The binder covers a largely helical surface of an XRE-family helix-turn-helix transcriptional regulator from Xanthomonadales, where patches of alanine, leucine and isoleucine lie among many arginines. All structures and binding effects described here come from computation, not experiment.

Target: MNQGELRVLASVSARNADDQTLRLCASEEEAIAVSLRLSGCHQTEIAKRMGISGAYLTMLKKGERTLTVKMARRLIEATGWNLVRQYRDLQSALRAAQGRPREMDRISYIASFSEAA

Starting design, a 93-residue minibinder: SDERRRAYLRAAARLLQRLQEAVELAFRDRGIPEDPELVQSLVAAVFYNYGLEYFDDDDDDDDGPTEDTFDFDDSLRYRINFIVDTYFEQRLQ

In silico complex, binder last:
């Protein structure tokens, strides 16, 4: 099995970063930067794999563009790491533990579309 | 169109129901008594990461989330368990 096949196998099955790495991220932008570092690839290669420009990837790192669910998936696939998704899940759990409501109005609105059942 | 938007909203509502069942199962597996307000908070925590960006109008009438966007697979089950465990670890500190 050559290097190319090993990379393909890794990209099919993204890895979870360990808890220490995850909890050291102070922001989502830091989780993006750490994901890029963990990939071992130049940012231009990662941007190419994501189908975006290097400038757009820079904007994501700086928080100047929103990391959408689609773009997060592409970052995970391109880097081989689940870290940005792990970060979002961690923040959601911490926010819930603080008793802080999330956009419940939208959740309630969406739930109303199953009322017919 | 309206038909596509309603189909999307119904799919999202079904995901919410599936998430609630999965969170309740995670509580049961851990022997934790169900608290309806807490269960709902954790459902919202998980759901926020799936769907709320798609409800903001970035005007892409094209493909919005589908049932595949809301896959209920082993990855989702792992994430629910992680969130539940993290919540209780945080509360015990």
């Amino acid at each position: 099995m050559n290097q190319g096949e090993l990379r393909v196998l890794a990209s099919v099955s993204a890895r979870n970063a360990d808890d220490q790495t995850l909890r050291l991220c102070a922001s989502e932008e830091e989780a993006i930067a750490v994901s890029l570092r963990l990939s071992g690839c130049h940012q231009t290669e990662i941007a190419k794999r994501m189908g975006i420009s290097g400038a757009y990837l820079t904007m994501l790192k700086k928080g100047e563009r929103t990391l959408t669910v689609k773009m997060a998936r592409r970052l995970i696939e391109a880097t081989g790491w689940n870290l940005v998704r792990q970060y979002r899940d961690l923040q959601s759990a911490l926010r819930a533990a603080q008793g802080r409501p999330r956009e419940m109005d939208r959740i309630s609105y969406i739930a109303s579309f199953s009322e017919a059942a | 169109s309206d038909e596509r938007r309603r189909a999307y909203l119904r799919a999202a509502a079904r995901l919410l129901q599936r998430l609630q069942e999965a969170v309740e199962l995670a509580f049961r597996d851990r022997g934790i008594p169900e608290d309806p307000e807490l269960v709902q908070s954790l459902v919202a925590a998980v759901f926020y990461n799936y769907g709320l960006e798609y409800f903001d109008d970035d005007d892409d009438d094209d493909d919005g989330p589908t049932e595949d966007t809301f896959d209920f697979d082993d990855s989702l089950r792992y994430r629910i368990n992680f969130i539940v465990d993290t919540y209780f670890e945080q509360r015990l500190q």

Each round makes replacements in the binder and compares the variant with the parent, the best design up to that point.

True or false: with alanine 44 to glutamine and asparagine 49 to leucine, the binder holds the target less tightly than the parent does.

Prediction: True, by a wide margin, and no reliable complex emerges. In the parent's second helix, Ala44 rests on target Met104, while Asn49 hydrogen bonds to target Asp89 and Ser92. Leucine cannot make those bonds and glutamine needs more room, so either could be responsible.

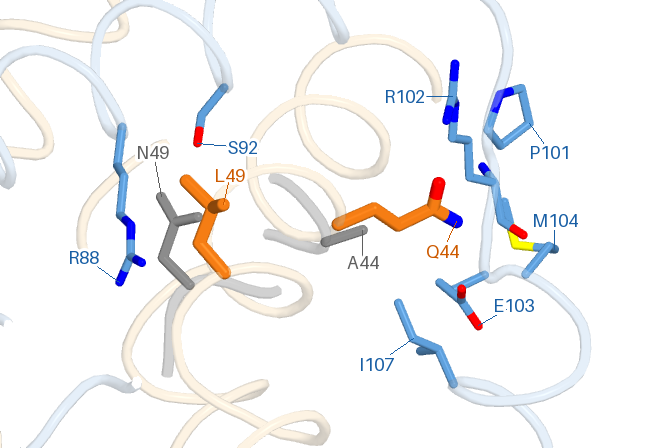
Asparagine 49 to leucine and alanine 44 to glutamine near target Arg88, Ser92 and Met104, with old side chains gray, new ones orange and target residues blue. Throughout, dashed lines are the polar contacts of just the one model drawn; some don't hold up in repeat predictions, and the text doesn't count them.

Are leucine 42 to methionine and isoleucine 83 to leucine worth making?

Prediction: Probably not; binding falls sharply and the placement becomes uncertain. The parent's Leu42 only grazes target Ala96, but Ile83, in the third helix, sits against target Asp89 and Ala93. Both replacements stay hydrophobic, which suggests that shape matters at one or both sites.

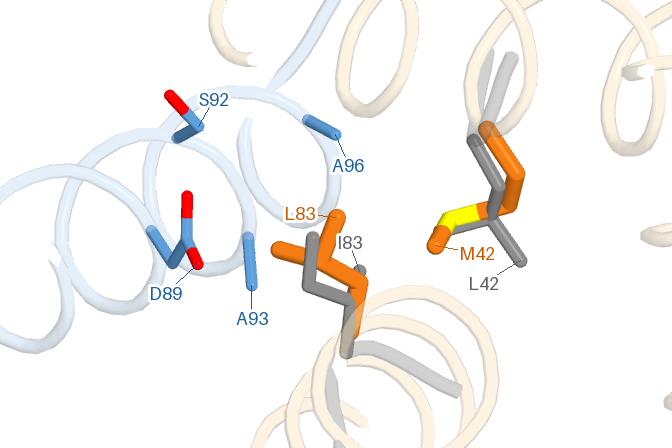
Isoleucine 83 to leucine and leucine 42 to methionine, with target Asp89, Ala93 and Ala96.

Do leucine 16 to glutamine and glutamate 89 to aspartate make a better, worse or equivalent binder?

Prediction: Much worse, with no dependable docking. Leu16, in the first helix, lies against target Ile107, Ile110 and Ala111, a greasy patch that should suit an amide poorly. The binder's Glu89 hardly reaches target Arg23, making position 16 the likelier culprit.

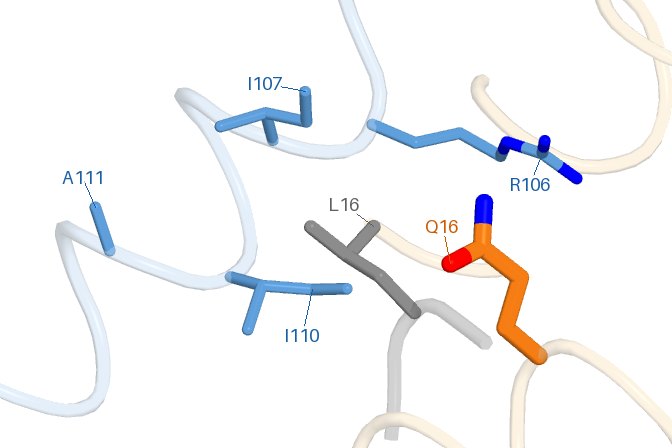
Leucine 16 to glutamine, with target Ile107, Ile110 and Ala111.

Do glutamate 53 to isoleucine and isoleucine 83 to lysine leave affinity intact?

Prediction: No, it drops steeply, and the complex is unresolved. The parent's Glu53 just brushes target Val69. Lysine at 83 could in principle pair with target Asp89, but it also brings charge to the nonpolar contact with target Ala93, perhaps the greater cost.

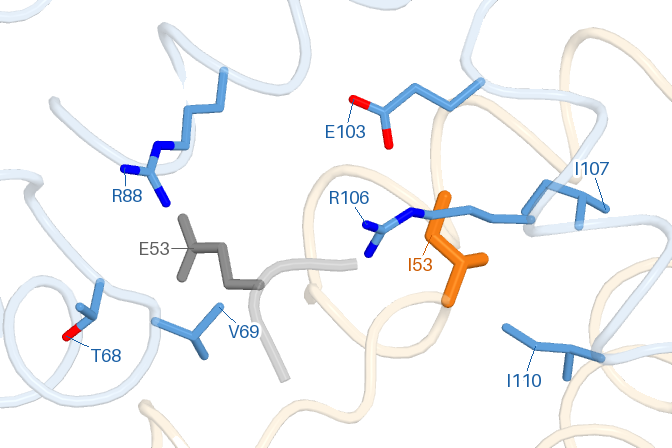
Glutamate 53 to isoleucine, overlaid on the parent's pose near target Val69 and Arg88.

Does tyrosine 87 to phenylalanine cost anything in binding?

Prediction: No, it gains binding, and this variant becomes the parent. Both rings, in the third helix, lie on target Ala96 and Ala97, so the contacts alone do not explain the gain. Plausibly, these alanines favor a ring without a polar hydroxyl. Elsewhere, the binder's Tyr48 shifts from target Arg102 to Glu103.

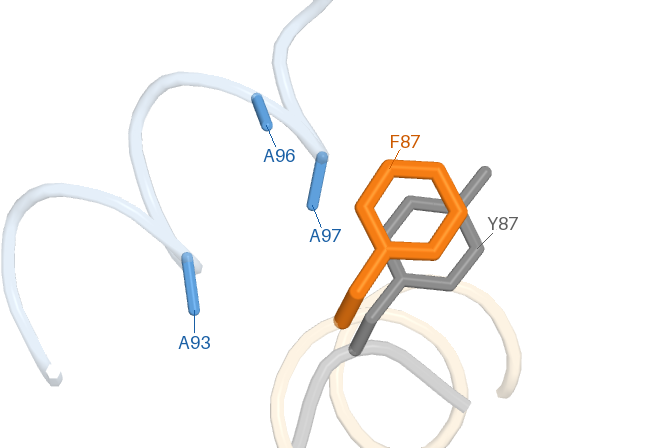
Tyrosine 87 to phenylalanine, with target Ala93, Ala96 and Ala97.

True or false: leucine 9 to methionine with glutamine 40 to valine weakens binding.

Prediction: True, so the parent stays. Methionine keeps leucine's contact with target Phe113, but valine loses glutamine's contact with target Met104. The shorter side chain at 40 may simply fail to reach.

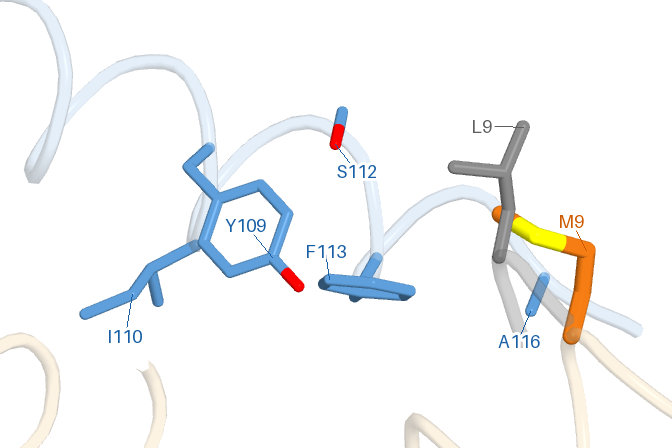
Leucine 9 to methionine, with target Tyr109, Ile110 and Phe113.

Are leucine 16 to tryptophan and tyrosine 48 to tryptophan worth it?

Prediction: Probably not; binding declines. Leu16 nestles against target Ile107 and Ile110, whereas Trp16 merely skims Ile107. The ring at 48 moves from target Glu103 to Arg106 and Ile107. Extra hydrophobic bulk seems a poor substitute for leucine's fit.

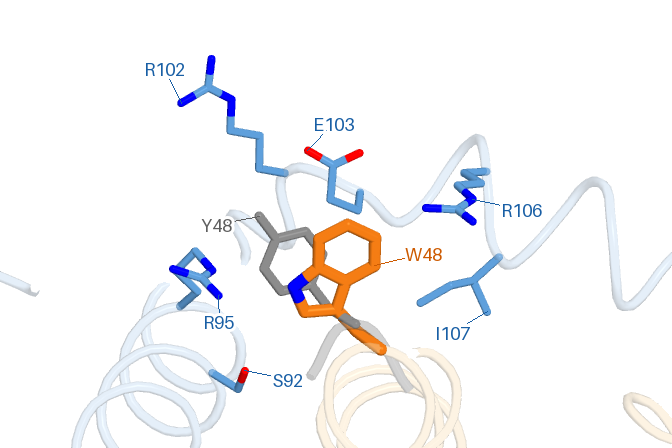
Tyrosine 48 to tryptophan, with target Glu103, Arg106 and Ile107.

How does leucine 52 to alanine with serine 75 to glutamate compare: better, worse or equivalent?

Prediction: Better, and both replacements carry forward. Alanine gives up most of leucine's contact with target Val69, while the binder's Asp56 gains contact with that valine and a salt bridge to target Arg73. Glu75 lightly touches target Asn16, Asn82 and Arg85, where serine had no steady partner. Extra room at 52 or an acid near arginine could outweigh the contacts that binder Ala45 and Asn49 lose with target Ser92.

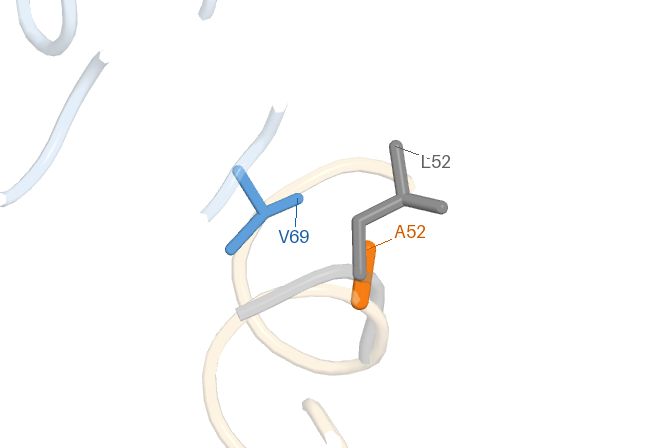
Leucine 52 to alanine, beside target Val69.

Is affinity preserved by leucine 16 to arginine and phenylalanine 82 to asparagine?

Prediction: No, it falls heavily, leaving no credible bound arrangement. In the parent, Leu16 covers target Ile107 and Ile110, and Phe82 covers target Leu22, Asp89 and Leu90. Two largely hydrophobic contacts receive polar side chains at once, and either might account for the loss.

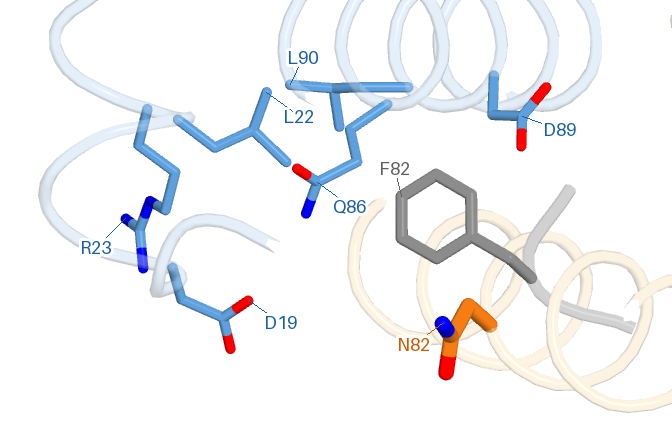
Phenylalanine 82 to asparagine, with target Leu22, Asp89 and Leu90.

Is there a binding cost to tyrosine 48 to phenylalanine with asparagine 49 to glutamine?

Prediction: Yes, binding weakens. Phe48 adds contact with target Ile107 but lacks tyrosine's hydrogen bond to target Arg102. Gln49 keeps the bond to target Asp89 but loses the one to the backbone of target Arg88. The binder's Asp56 also loses its salt bridge, so polar pairing appears to matter along this helix.

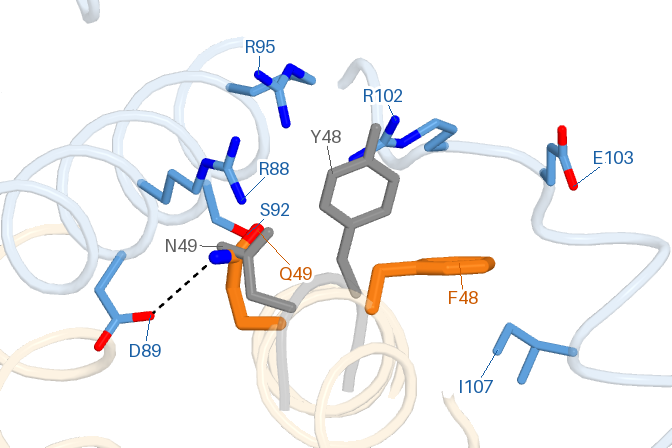
Asparagine 49 to glutamine and tyrosine 48 to phenylalanine, with target Arg88, Asp89 and Arg102.

True or false: glutamate 53 to aspartate with phenylalanine 87 to tyrosine binds less tightly than the parent.

Prediction: True, far less tightly. In this parent, Glu53 forms a salt bridge with target Arg85; the shorter aspartate retains only the contact with target Val69. Tyr87 still lies on target Ala96 and Ala97 but undoes the earlier gain. Both probably contribute.

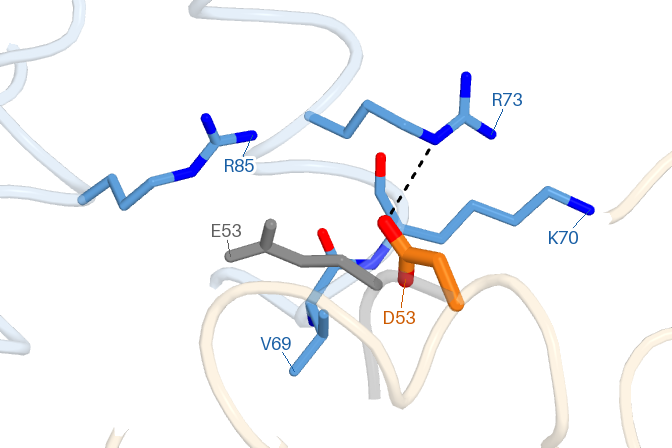
Glutamate 53 to aspartate, with target Val69 and Arg85.

Would alanine 52 to glycine and isoleucine 83 to leucine pay off?

Prediction: Probably not; binding drops greatly and no trustworthy pose remains. Ala52 scarcely meets target Val69, but glycine can loosen a helix. Leucine again replaces the isoleucine on target Asp89 and Ala93. Suspicion of position 83 grows, although it is never changed alone.

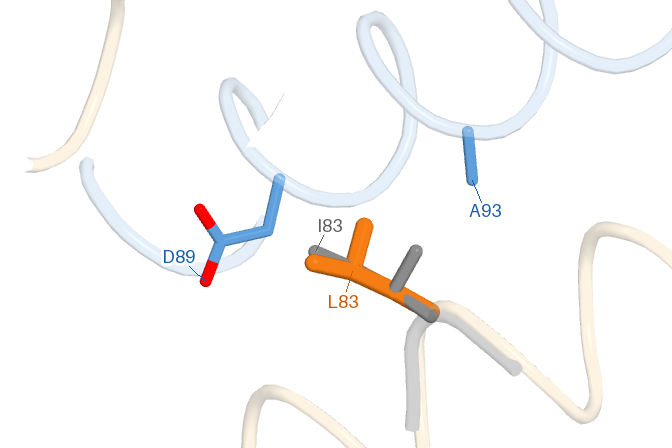
Isoleucine 83 to leucine, with target Asp89 and Ala93.

Do aspartate 56 to lysine and phenylalanine 87 to aspartate give a better, worse or equivalent binder?

Prediction: Far worse, with the binder's position undetermined. Lysine puts a positive charge where Asp56 pairs with target Arg73, and aspartate removes the ring from target Ala96 and Ala97. Charge repulsion and lost hydrophobic cover are both plausible causes.

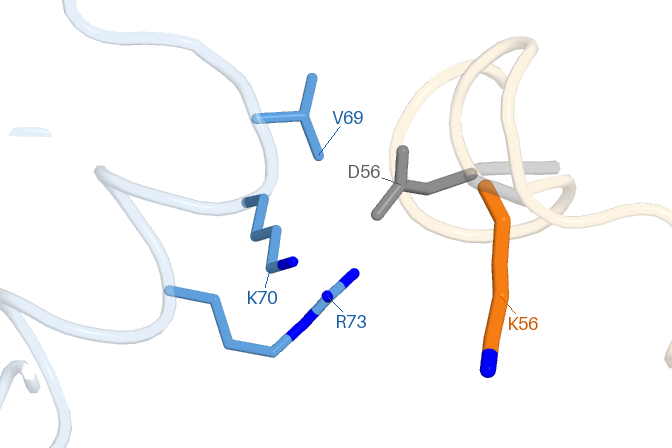
Aspartate 56 to lysine, overlaid on the parent's pose with target Val69, Lys70 and Arg73.

Does affinity survive alanine 13 to glutamine and arginine 91 to leucine?

Prediction: No, it drops substantially. Gln13 loses alanine's contact with target Ser114. Leu91 gives up arginine's packing and hydrogen bond to the backbone of target Ala97, and only brushes target Arg102. The binder shifts and its Leu9 leaves target Tyr109 and Phe113, suggesting that one or both original residues help position it.

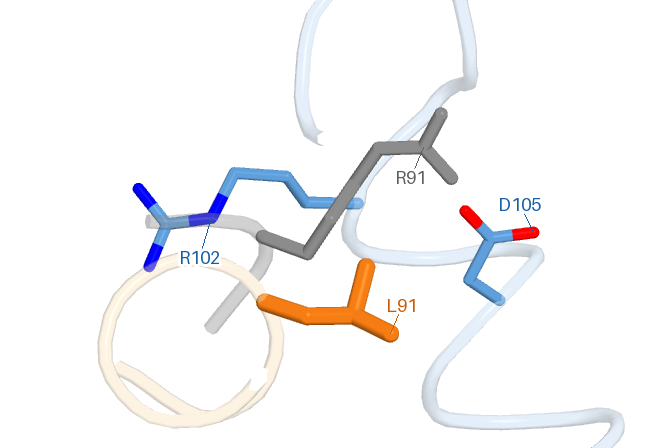
Arginine 91 to leucine near target Arg102 and Asp105, with the parent overlaid on the new pose.

Do glutamate 89 to aspartate and glutamine 90 to threonine cost any binding?

Prediction: Yes, a great deal. In this parent, Glu89 forms a salt bridge with target Arg23, which aspartate does not keep. Thr90 touches target Leu94 and Ala97 just as glutamine does. As at position 53, the acid's reach may be what counts.

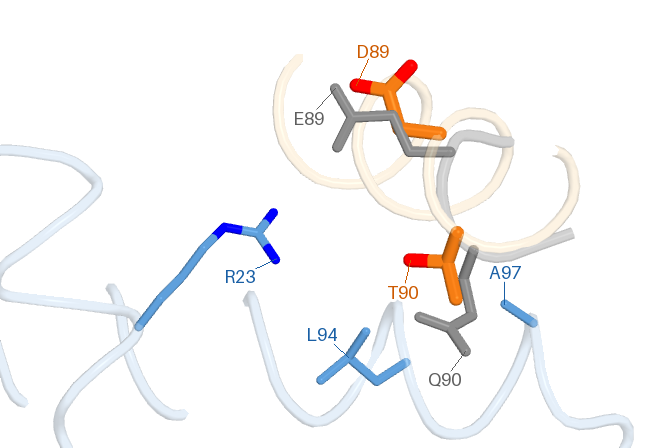
Glutamine 90 to threonine and glutamate 89 to aspartate, with target Arg23, Leu94 and Ala97.

True or false: tyrosine 48 to glutamate with threonine 86 to valine binds less tightly than the parent.

Prediction: False; it binds more tightly, and both replacements are kept. Tyrosine hydrogen bonds to target Arg102, whereas Glu48 forms salt bridges with both Arg95 and Arg102 and a hydrogen bond to target Ser92. Valine swaps threonine's hydroxyl for a methyl, extending contact from target Ala93 to Leu90 and Leu94. Each suits its surroundings, and their contributions cannot be separated.

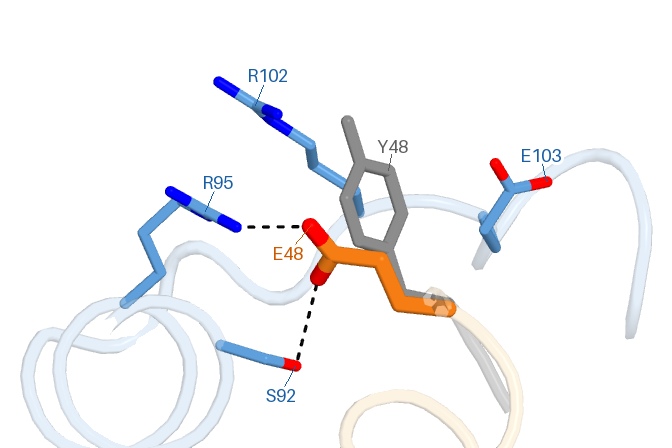
Tyrosine 48 to glutamate, with target Ser92, Arg95, Arg102 and Glu103.

This variant is the best overall, with a confidently modelled interface and far better predicted binding than the start. It carries Glu48, Ala52, Glu75, Val86 and Phe87.

Final design: SDERRRAYLRAAARLLQRLQEAVELAFRDRGIPEDPELVQSLVAAVFENYGAEYFDDDDDDDDGPTEDTFDFDDELRYRINFIVDVFFEQRLQ

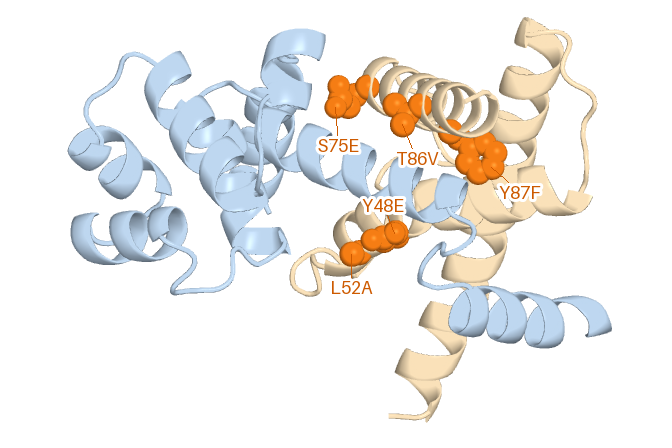
The final complex, with the target pale blue, the binder pale orange and side chains that differ from the start as orange spheres.

What does this target want from a binder? The predictions favor close-fitting nonpolar side chains on two patches: binder Leu9 and Leu16 on target Tyr109, Phe113, Ile107 and Ile110, and binder Phe82, Ile83, Val86 and Phe87 along the target helix from Asp89 to Ala97. They favor acids facing the target's arginines: Glu48 for Arg95 and Arg102, Glu53 for Arg85, Asp56 for Arg73 and Glu89 for Arg23. The binder's Asn49 and Arg91 supply hydrogen bonds to the target backbone, and alanine suffices at 52.

Most evidence comes from paired replacements, but the predictions argue against polar or oversized residues at 16, polar groups at 82 and 87, replacing Ile83, shortening Glu53 or Glu89, and reversing the charge at 56.